# Antibody Fv design against 5-hydroxyisourate hydrolase

The target is 5-hydroxyisourate hydrolase, an enzyme of uric acid breakdown.

Target sequence: MSRLATVSTHVLDVATGKPAAGVRVTLGTRTLETDEQGRIADLSDGGINPGSYRLLFEVGAYFGTTPHLFDTIALELRLDEGRHYHVPLLLAPYSCSTYRGT

The site is a patch of strands and adjoining loops, mostly polar and carrying both charges. The binder is an antibody Fv.

Starting design: VH: QVQLVQSGAEVKKPGASVKVSCKAFGYTFTKASIHWVRQAPGQGLEWVGWIYAKRGTTRYAQKFQGRVTMTRDTSISTAYMELSRLRSDDTAVYYCARAGREKESPALDYWGQGTMVTVSS VL: DIQMTQSPSSVSASVGDRVTIACQASQSVSKWLNWYQQRPGKAPQLLIYKASTLQSGVPSRFSGSGSGTDFTLTINSLQPEDFATYYCQQDYGLSWTFGGGTKLEIK

Folding the sequences together gives this model.
């Protein structure tokens, strides 16, 4: 069997300078919410098989009635076996950035 | 072997509610999601929504938003779908299906046998 | 919602024939397209996921291809047990949708 991959994220609201709490984030069939520090430590829930996955951030609900462009931000990820993937999101109403962190 | 076993057929009047159960066997219930899909007589498949068993987080098709509630009891590995304010066009077979943990895709790899829900006056 | 259109809605074929079934999405779903088989009176069964990956236990006469908006299920050398209804389904969007189905009937 292939060694599992693991995934974490951190959502930072760069317009306010604060972590974005309560953001729904989905990896495959798993949906969790960011904590009060804007984090999900293990979105893979102990690991997932290597392969291609979609990572979805439901940022529209986070912004609510604040004017914003993005409703959902989606990333297609290729996860290799035995690796951890930290995938942060720097979020503002009209701009976002993401990258592979540590 | 993975198996999903659903509750028996239901006959309801318009305006009532129905709650269908789906008991899971043969896998770690909390590591997967359960989807609900319905099929009206002679018609195709229609996605109702899903629940992630570990966290209880849900997503519903827009058509059912406000009328459907999906829950689970992890102690007995059972998912539930409750549909309220029933109408005659809710008459269908309701399936539960698993999106398994060992695939990178959320495709529905195991299905329950279906529960016929008939709504008539 | 992303609409999935299957064609044809029905097809008649003989054992041993090759059949193709098409599925078109109203917008790109990348590779996030699944195929299910439903025999009369039975629950659906997964055949193919991620457009072309065969589910475990599915005979190799089944294959899937495509990406974006246009997808095809191919059944080579039809067997008696293959006479069923076939559904495509996208899991790309937040709301999932199925095609209308293609009924494969014995000629």
């Amino acid at each position: 069997m292939s060694r599992l991959a693991t995934v974490s994220t951190h959502v930072l609201d760069v317009a306010t300078g604060k972590p974005a709490a309560g953001v729904r984030v989905t990896l495959g069939t798993r949906t969790l919410e960011t904590d009060e520090q804007g984090r999900i430590a293990d979105l893979s829930d102990g690991g997932i098989n290597p392969g291609s996955y979609r990572l979805l951030f439901e940022v529209g609900a986070y912004f609510g009635t604040t004017p914003h462009l993005f409703d959902t931000i989606a990333l297609e990820l290729r996860l290799d076996e035995g690796r951890h993937y930290h995938v942060p999101l720097l979020l503002a109403p009209y701009s976002c950035s993401t990258y592979r962190g540590t | 072997q993975v198996q999903l076993v659903q509750s028996g057929a239901e006959v309801k009047k318009p305006g009532a509610s129905v709650k269908v159960s789906c008991k899971a066997f043969g896998y770690t219930f909390t590591k997967a999601s359960i989807h609900w899909v319905r099929q009206a007589p002679g018609q195709g498949l229609e996605w109702v929504g899903w629940i992630y068993a570990k966290r209880g987080t849900t997503r519903y098709a827009q058509k059912f938003q406000g009328r459907v509630t999906m829950t689970r009891d992890t102690s007995i590995s059972t998912a539930y779908m409750e549909l309220s304010r029933l109408r005659s066009d809710d008459t269908a077979v309701y399936y539960c299906a698993r999106a398994g943990r060992e695939k990178e895709s959320p495709a529905l790899d195991y299905w329950g046998q279906g529960t016929m829900v008939t709504v008539s006056s | 919602d992303i609409q999935m259109t299957q064609s044809p809605s029905s097809v008649s074929a003989s054992v041993g024939d090759r059949v193709t079934i098409a599925c078109q999405a109203s917008q790109s779903v990348s590779k996030w397209l699944n195929w299910y088989q439903q025999r009369p009176g039975k629950a659906p069964q997964l055949l193919i996921y991620k457009a072309s990956t065969l589910q475990s236990g599915v005979p190799s006469r089944f294959s899937g291809s495509g990406s974006g908006t246009d997808f095809t299920l191919t059944i080579n050398s039809l067997q008696p047990e293959d006479f069923a209804t076939y559904y495509c389904q996208q899991d790309y969007g937040l709301s999932w949708t199925f095609g209308g189905g293609t009924k494969l009937e014995i000629k």

On the target, the strands contribute residues including R24, R30, T31, L32, G51 to R54, E58 and E76, and the loops include G28, T29, D45, I48 and N49. Binder residues always carry the prefix VH or VL, and unprefixed residues belong to the target. Numbering is sequential along each chain and follows no antibody scheme. All structures and binding effects here are computed, and none has been measured.

Each design is made from, and compared with, the template, meaning the best design so far.

## 1. VH W50R

VH W50R, in CDR-H2, gives a predicted gain in affinity. The tryptophan rests against T31, whereas the arginine only grazes T26 and T31. Elsewhere, the backbone of VH K103 gains a hydrogen bond to Y53. The local contacts do not explain the gain, which may come from a small shift in how the loops sit. This design becomes the template.

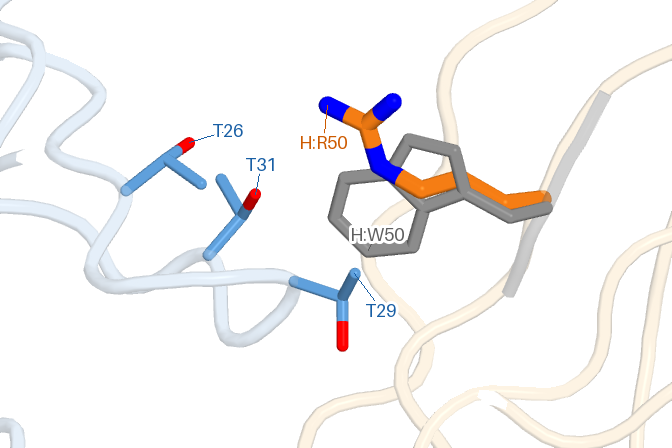
VH W50R near T26, T29 and T31, with the old side chain gray, the new one orange and target residues blue. These views use one predicted model apiece and draw its polar contacts as dashes; a bond that most other predictions lack is treated as absent in the text.

## 2. VH R55E

Predicted affinity rises with VH R55E in CDR-H2. Both side chains lie against L32, but the glutamate adds a salt bridge to R30, so an acid probably suits this basic neighbor better. VH K31 also gains a salt bridge and a hydrogen bond with D45, while VH S33 and VH A99 lose contacts with T29. The substitution is carried forward with VH W50R.

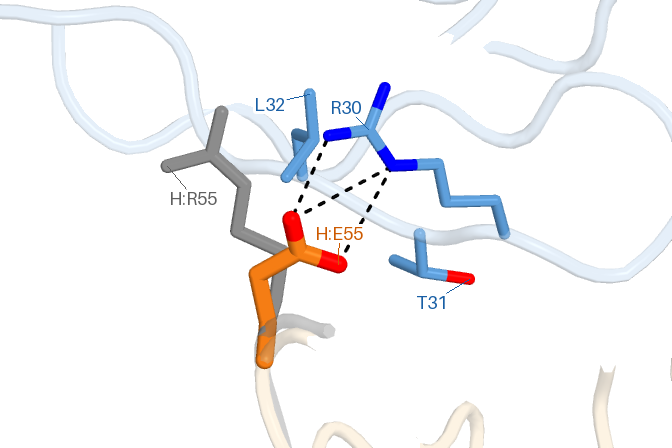
VH R55E beside target R30, T31 and L32.

## 3. VL S30K

With VL S30K in CDR-L1, the Fv is far less likely to bind, by the model. The serine, hydrogen-bonded to E76 at the start, only brushes it in the template. A lysine could in principle pair with that acid, but the variant cannot be placed reliably on the target, and the serine's slight contact does not explain why. The template is unchanged.

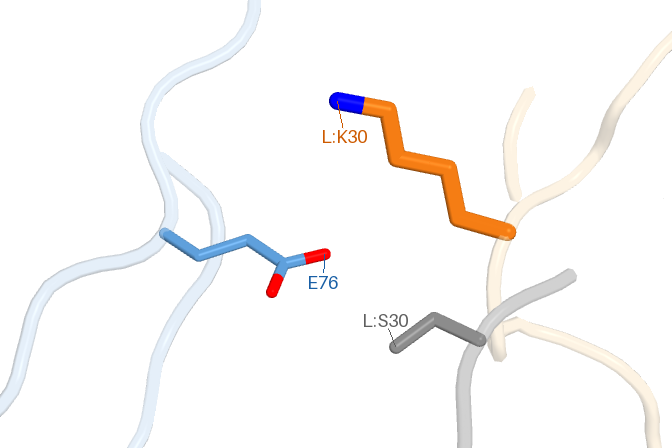
VL S30K and target E76.

## 4. VH R59E

The CDR-H2 charge reversal VH R59E brings a large predicted loss. The arginine forms a salt bridge with E58 while sitting close to the like-charged R24. No dependable pose emerges for the variant. Plausibly, losing the bridge and setting an acid against E58 costs more than relieving the repulsion from R24 saves. The arginine stays.

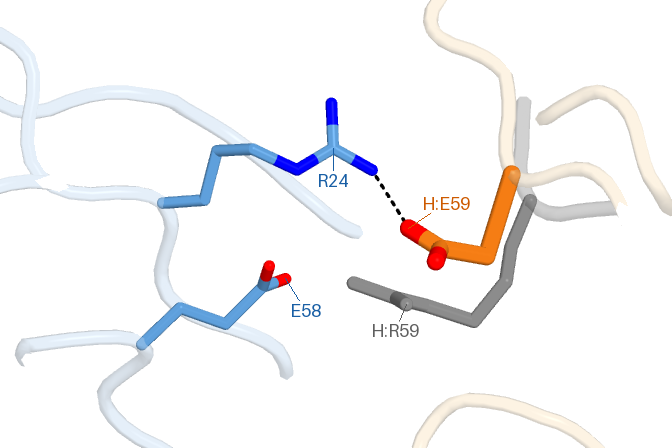
VH R59E with target R24 and E58.

## 5. VH T30A, VH E102L, VL W32Y and VL Y92H

Combining VH T30A, VH E102L, VL W32Y and VL Y92H makes predicted affinity fall steeply. In the template, VH T30 (CDR-H1) skims D45, and the backbone of VH E102 (CDR-H3) hydrogen-bonds to N49. VL W32 (CDR-L1) covers S52, Y53, R54 and E76, and VL Y92 (CDR-L3) lies against R54. Smaller rings may cover that patch less well, but the variant's pose is uncertain and no single substitution can be blamed. None is kept.

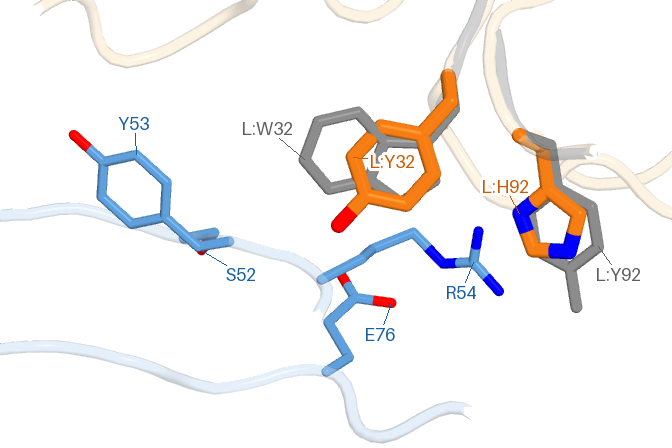
VL W32Y and VL Y92H, overlaid on the earlier design's pose, with target S52, Y53, R54 and E76.

## 6. VH P106T

VH P106T, in CDR-H3, leaves predicted affinity about level. The proline hardly reaches T29, while the threonine fits against both G28 and T29. Meanwhile VH E104 loses its contact with Y53, which may offset the closer fit. The template keeps its proline.

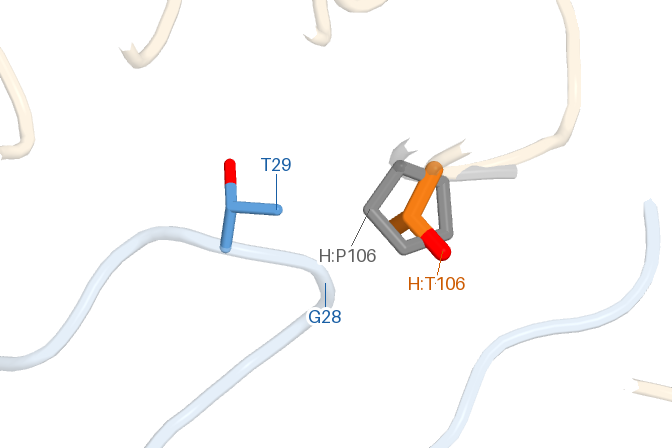
VH P106T next to target G28 and T29.

## 7. VH T30K, VH R50Y, VH P106S and VL W32E

A large predicted loss follows from VH T30K, VH R50Y, VH P106S and VL W32E together. In the template, VH R50 now rests on T29, while VH T30 and VH P106 make only glancing contact with D45 and T29 respectively. The variant has no reliable pose. Replacing the broad ring of VL W32 with an acid near E76 is a plausible cause, though this design does not isolate it. All four are dropped.

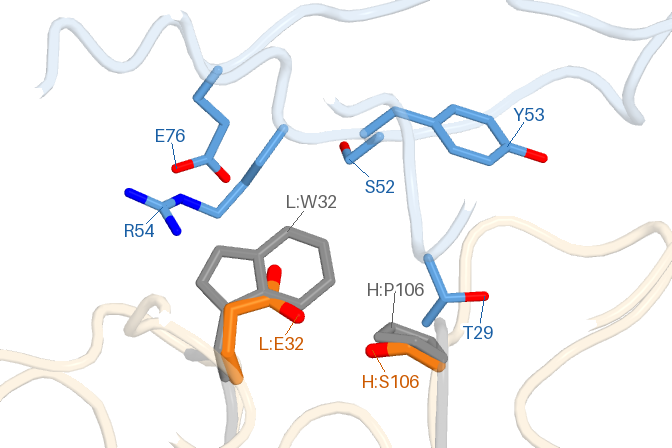
VL W32E and VH P106S, overlaid on the earlier design's pose, with target T29, S52, Y53, R54 and E76.

## 8. VL W96F

Predicted affinity falls sharply with VL W96F in CDR-L3. The tryptophan presses against T29, whereas the smaller phenylalanine holds no consistent contact with the target. VH S33 and VH R50 also lose their hold on T29, and VH K31 its packing against D45. New contacts from VH Y52 to T29 and T31, and from VH E55 to R30, do not compensate. In this template the larger ring seems to support the arrangement around T29, and it stays.

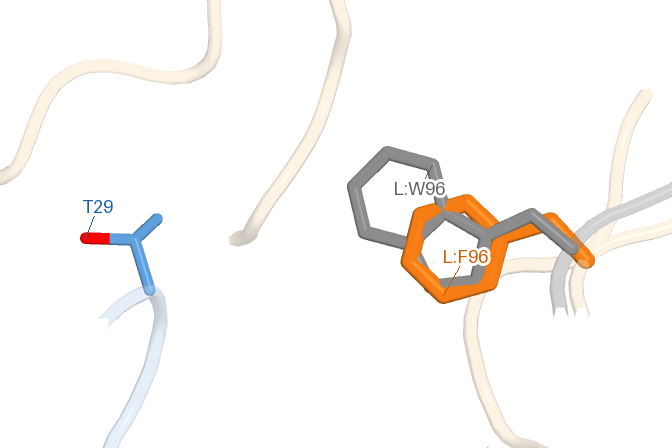
VL W96F and target T29.

## 9. VH R101Y

By the model, VH R101Y in CDR-H3 makes binding much less likely. The arginine lies along I48, and the tyrosine variant finds no convincing placement. A flexible chain may follow this target loop in a way that a rigid ring cannot. The substitution is discarded.

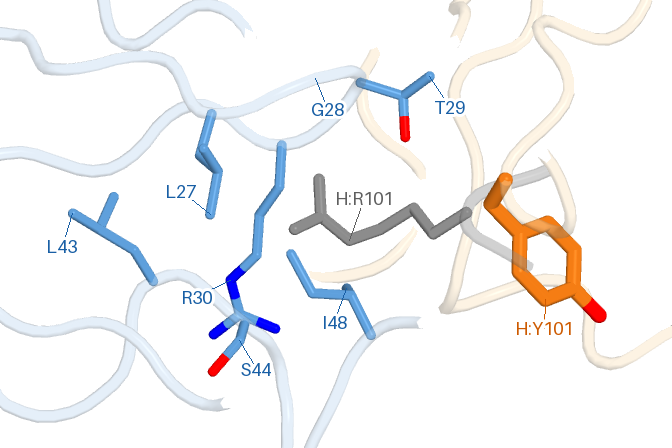
VH R101Y with target residues including T29, R30, L43 and I48.

## 10. VH E102K

VH E102K, also in CDR-H3, produces a large predicted loss. The glutamate hydrogen-bonds to N49 through its backbone, which a lysine could also do, so that contact does not explain the result. The variant's pose is unresolved. Extra positive charge between VH R101 and VH K103 might disturb the loop. The glutamate remains.

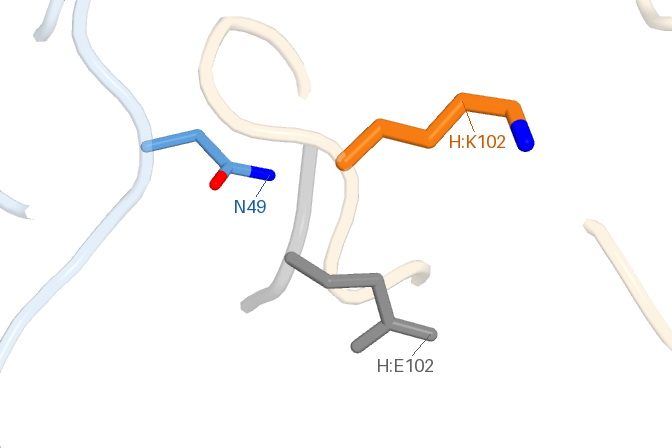
VH E102K, overlaid on the earlier design's pose, with target N49.

## 11. VH K54L

With VH K54L in CDR-H2, predicted affinity drops far below the template's. The lysine sits against D45 and forms a salt bridge with it, despite the like charge of nearby R30. The variant cannot be positioned with confidence. Leucine has no charge to offer D45, which suggests that the bridge matters more than the repulsion. The lysine is retained.

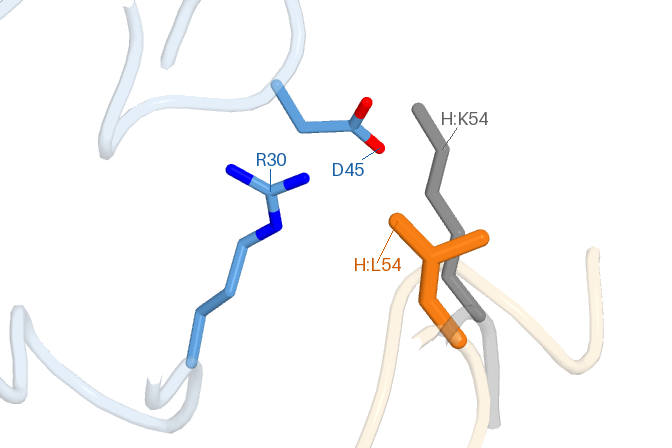
VH K54L with target R30 and D45.

## 12. VL W32D

The CDR-L1 substitution VL W32D causes a heavy predicted loss. The tryptophan spans S52, Y53, R54 and E76, and without it no trustworthy pose is found. Aspartate could pair with R54, but it offers little surface and may repel E76. Designs 5 and 7 also fit a need for the large ring, although only this one changes it alone. The template stands.

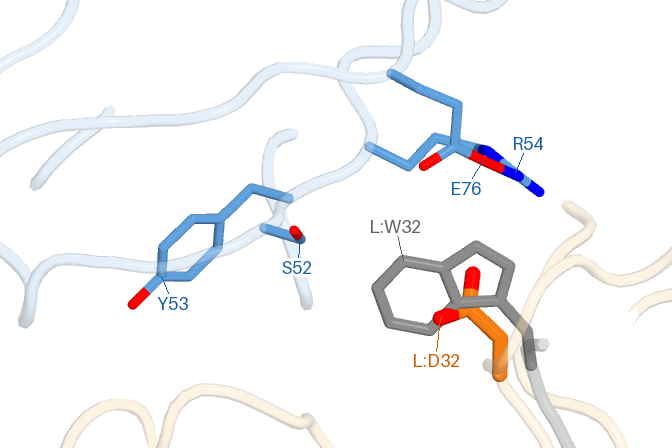
VL W32D with target S52, Y53, R54 and E76.

## 13. VH E55Y

VH E55Y, in CDR-H2, leaves the Fv far less likely to bind, by the model. The glutamate bridges to R30 and touches L32, while the tyrosine's contacts are too uncertain to read. Since glutamate outperforms both arginine and tyrosine here, its negative charge is probably what counts. It stays in place.

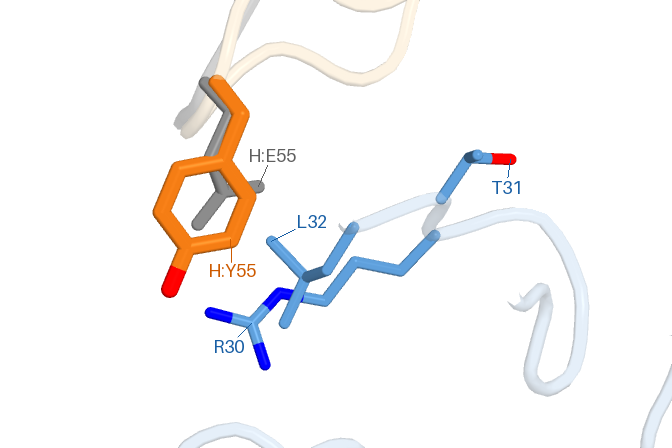
VH E55Y, overlaid on the earlier design's pose, with target R30, T31 and L32.

## 14. VL Y92L

Predicted affinity falls with VL Y92L in CDR-L3. The backbone hydrogen bond to R54 survives, but leucine does not reproduce the ring's packing against that arginine. VL D91 gains a salt bridge and a backbone hydrogen bond to R54 without making up the difference. A flat aromatic face often suits arginine, which may be the tyrosine's advantage. The leucine is not kept.

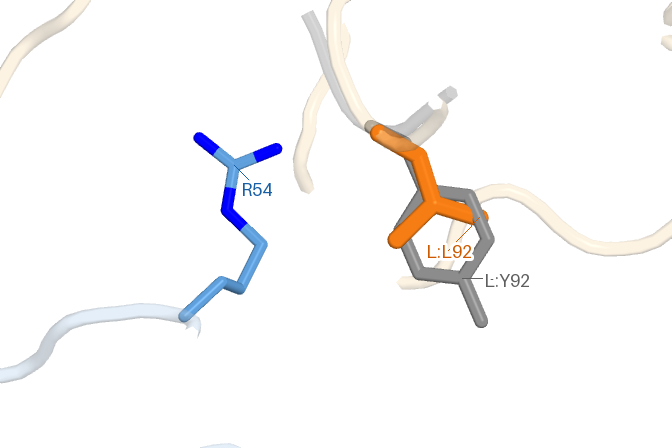
VL Y92L beside target R54.

## 15. VH T57S, VH K103T, VH P106T and VL W96F

Together, VH T57S, VH K103T, VH P106T and VL W96F yield a predicted gain. In CDR-H2, VH S57 keeps the hydrogen bond to the T31 backbone but gives up the threonine's packing. In CDR-H3, VH T103 only brushes N49 and Y53, as the lysine does, and VH T106 settles against G28 and T29. VL F96 grazes T29, and VH E55 adds packing against R30.

Alone, VH P106T is neutral and VL W96F is a large predicted loss, so context evidently matters. The threonine may make up for the smaller ring at T29, but no single substitution can be credited. All four are carried forward.

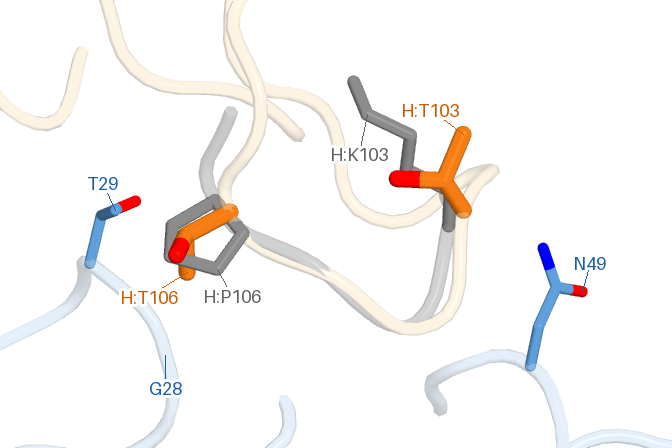
VH P106T and VH K103T with target G28, T29 and N49.

## The resulting Fv

Design 15 is the best overall, carrying VH W50R, VH R55E, VH T57S, VH K103T, VH P106T and VL W96F. Its predicted gain over the start is large, and its interface is modelled with moderate confidence.

Final design: VH: QVQLVQSGAEVKKPGASVKVSCKAFGYTFTKASIHWVRQAPGQGLEWVGRIYAKEGSTRYAQKFQGRVTMTRDTSISTAYMELSRLRSDDTAVYYCARAGRETESTALDYWGQGTMVTVSS VL: DIQMTQSPSSVSASVGDRVTIACQASQSVSKWLNWYQQRPGKAPQLLIYKASTLQSGVPSRFSGSGSGTDFTLTINSLQPEDFATYYCQQDYGLSFTFGGGTKLEIK

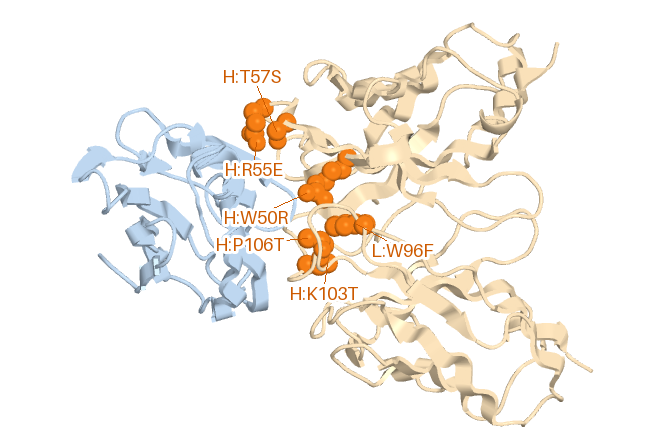
The final complex, with the target pale blue, the binder pale orange and side chains that differ from the start as orange spheres.

## What this target wants from a binder

The predictions favor matched charges in CDR-H2: VH K54 for D45, VH E55 for R30 and VH R59 for E58. Around R54 they favor aromatic surface, from VL W32 and VL Y92. Beside I48 and N49, they prefer VH R101 to tyrosine and VH E102 to lysine. Near T29 and T31, arginine is preferred to tryptophan at VH 50, and VH S57, VH T106 and VL F96 are favored as a set with VH T103.

By the model, the changes to avoid are removing or reversing the paired charges, stripping the rings from around R54, placing lysine at VL 30, and making VL W96F on its own.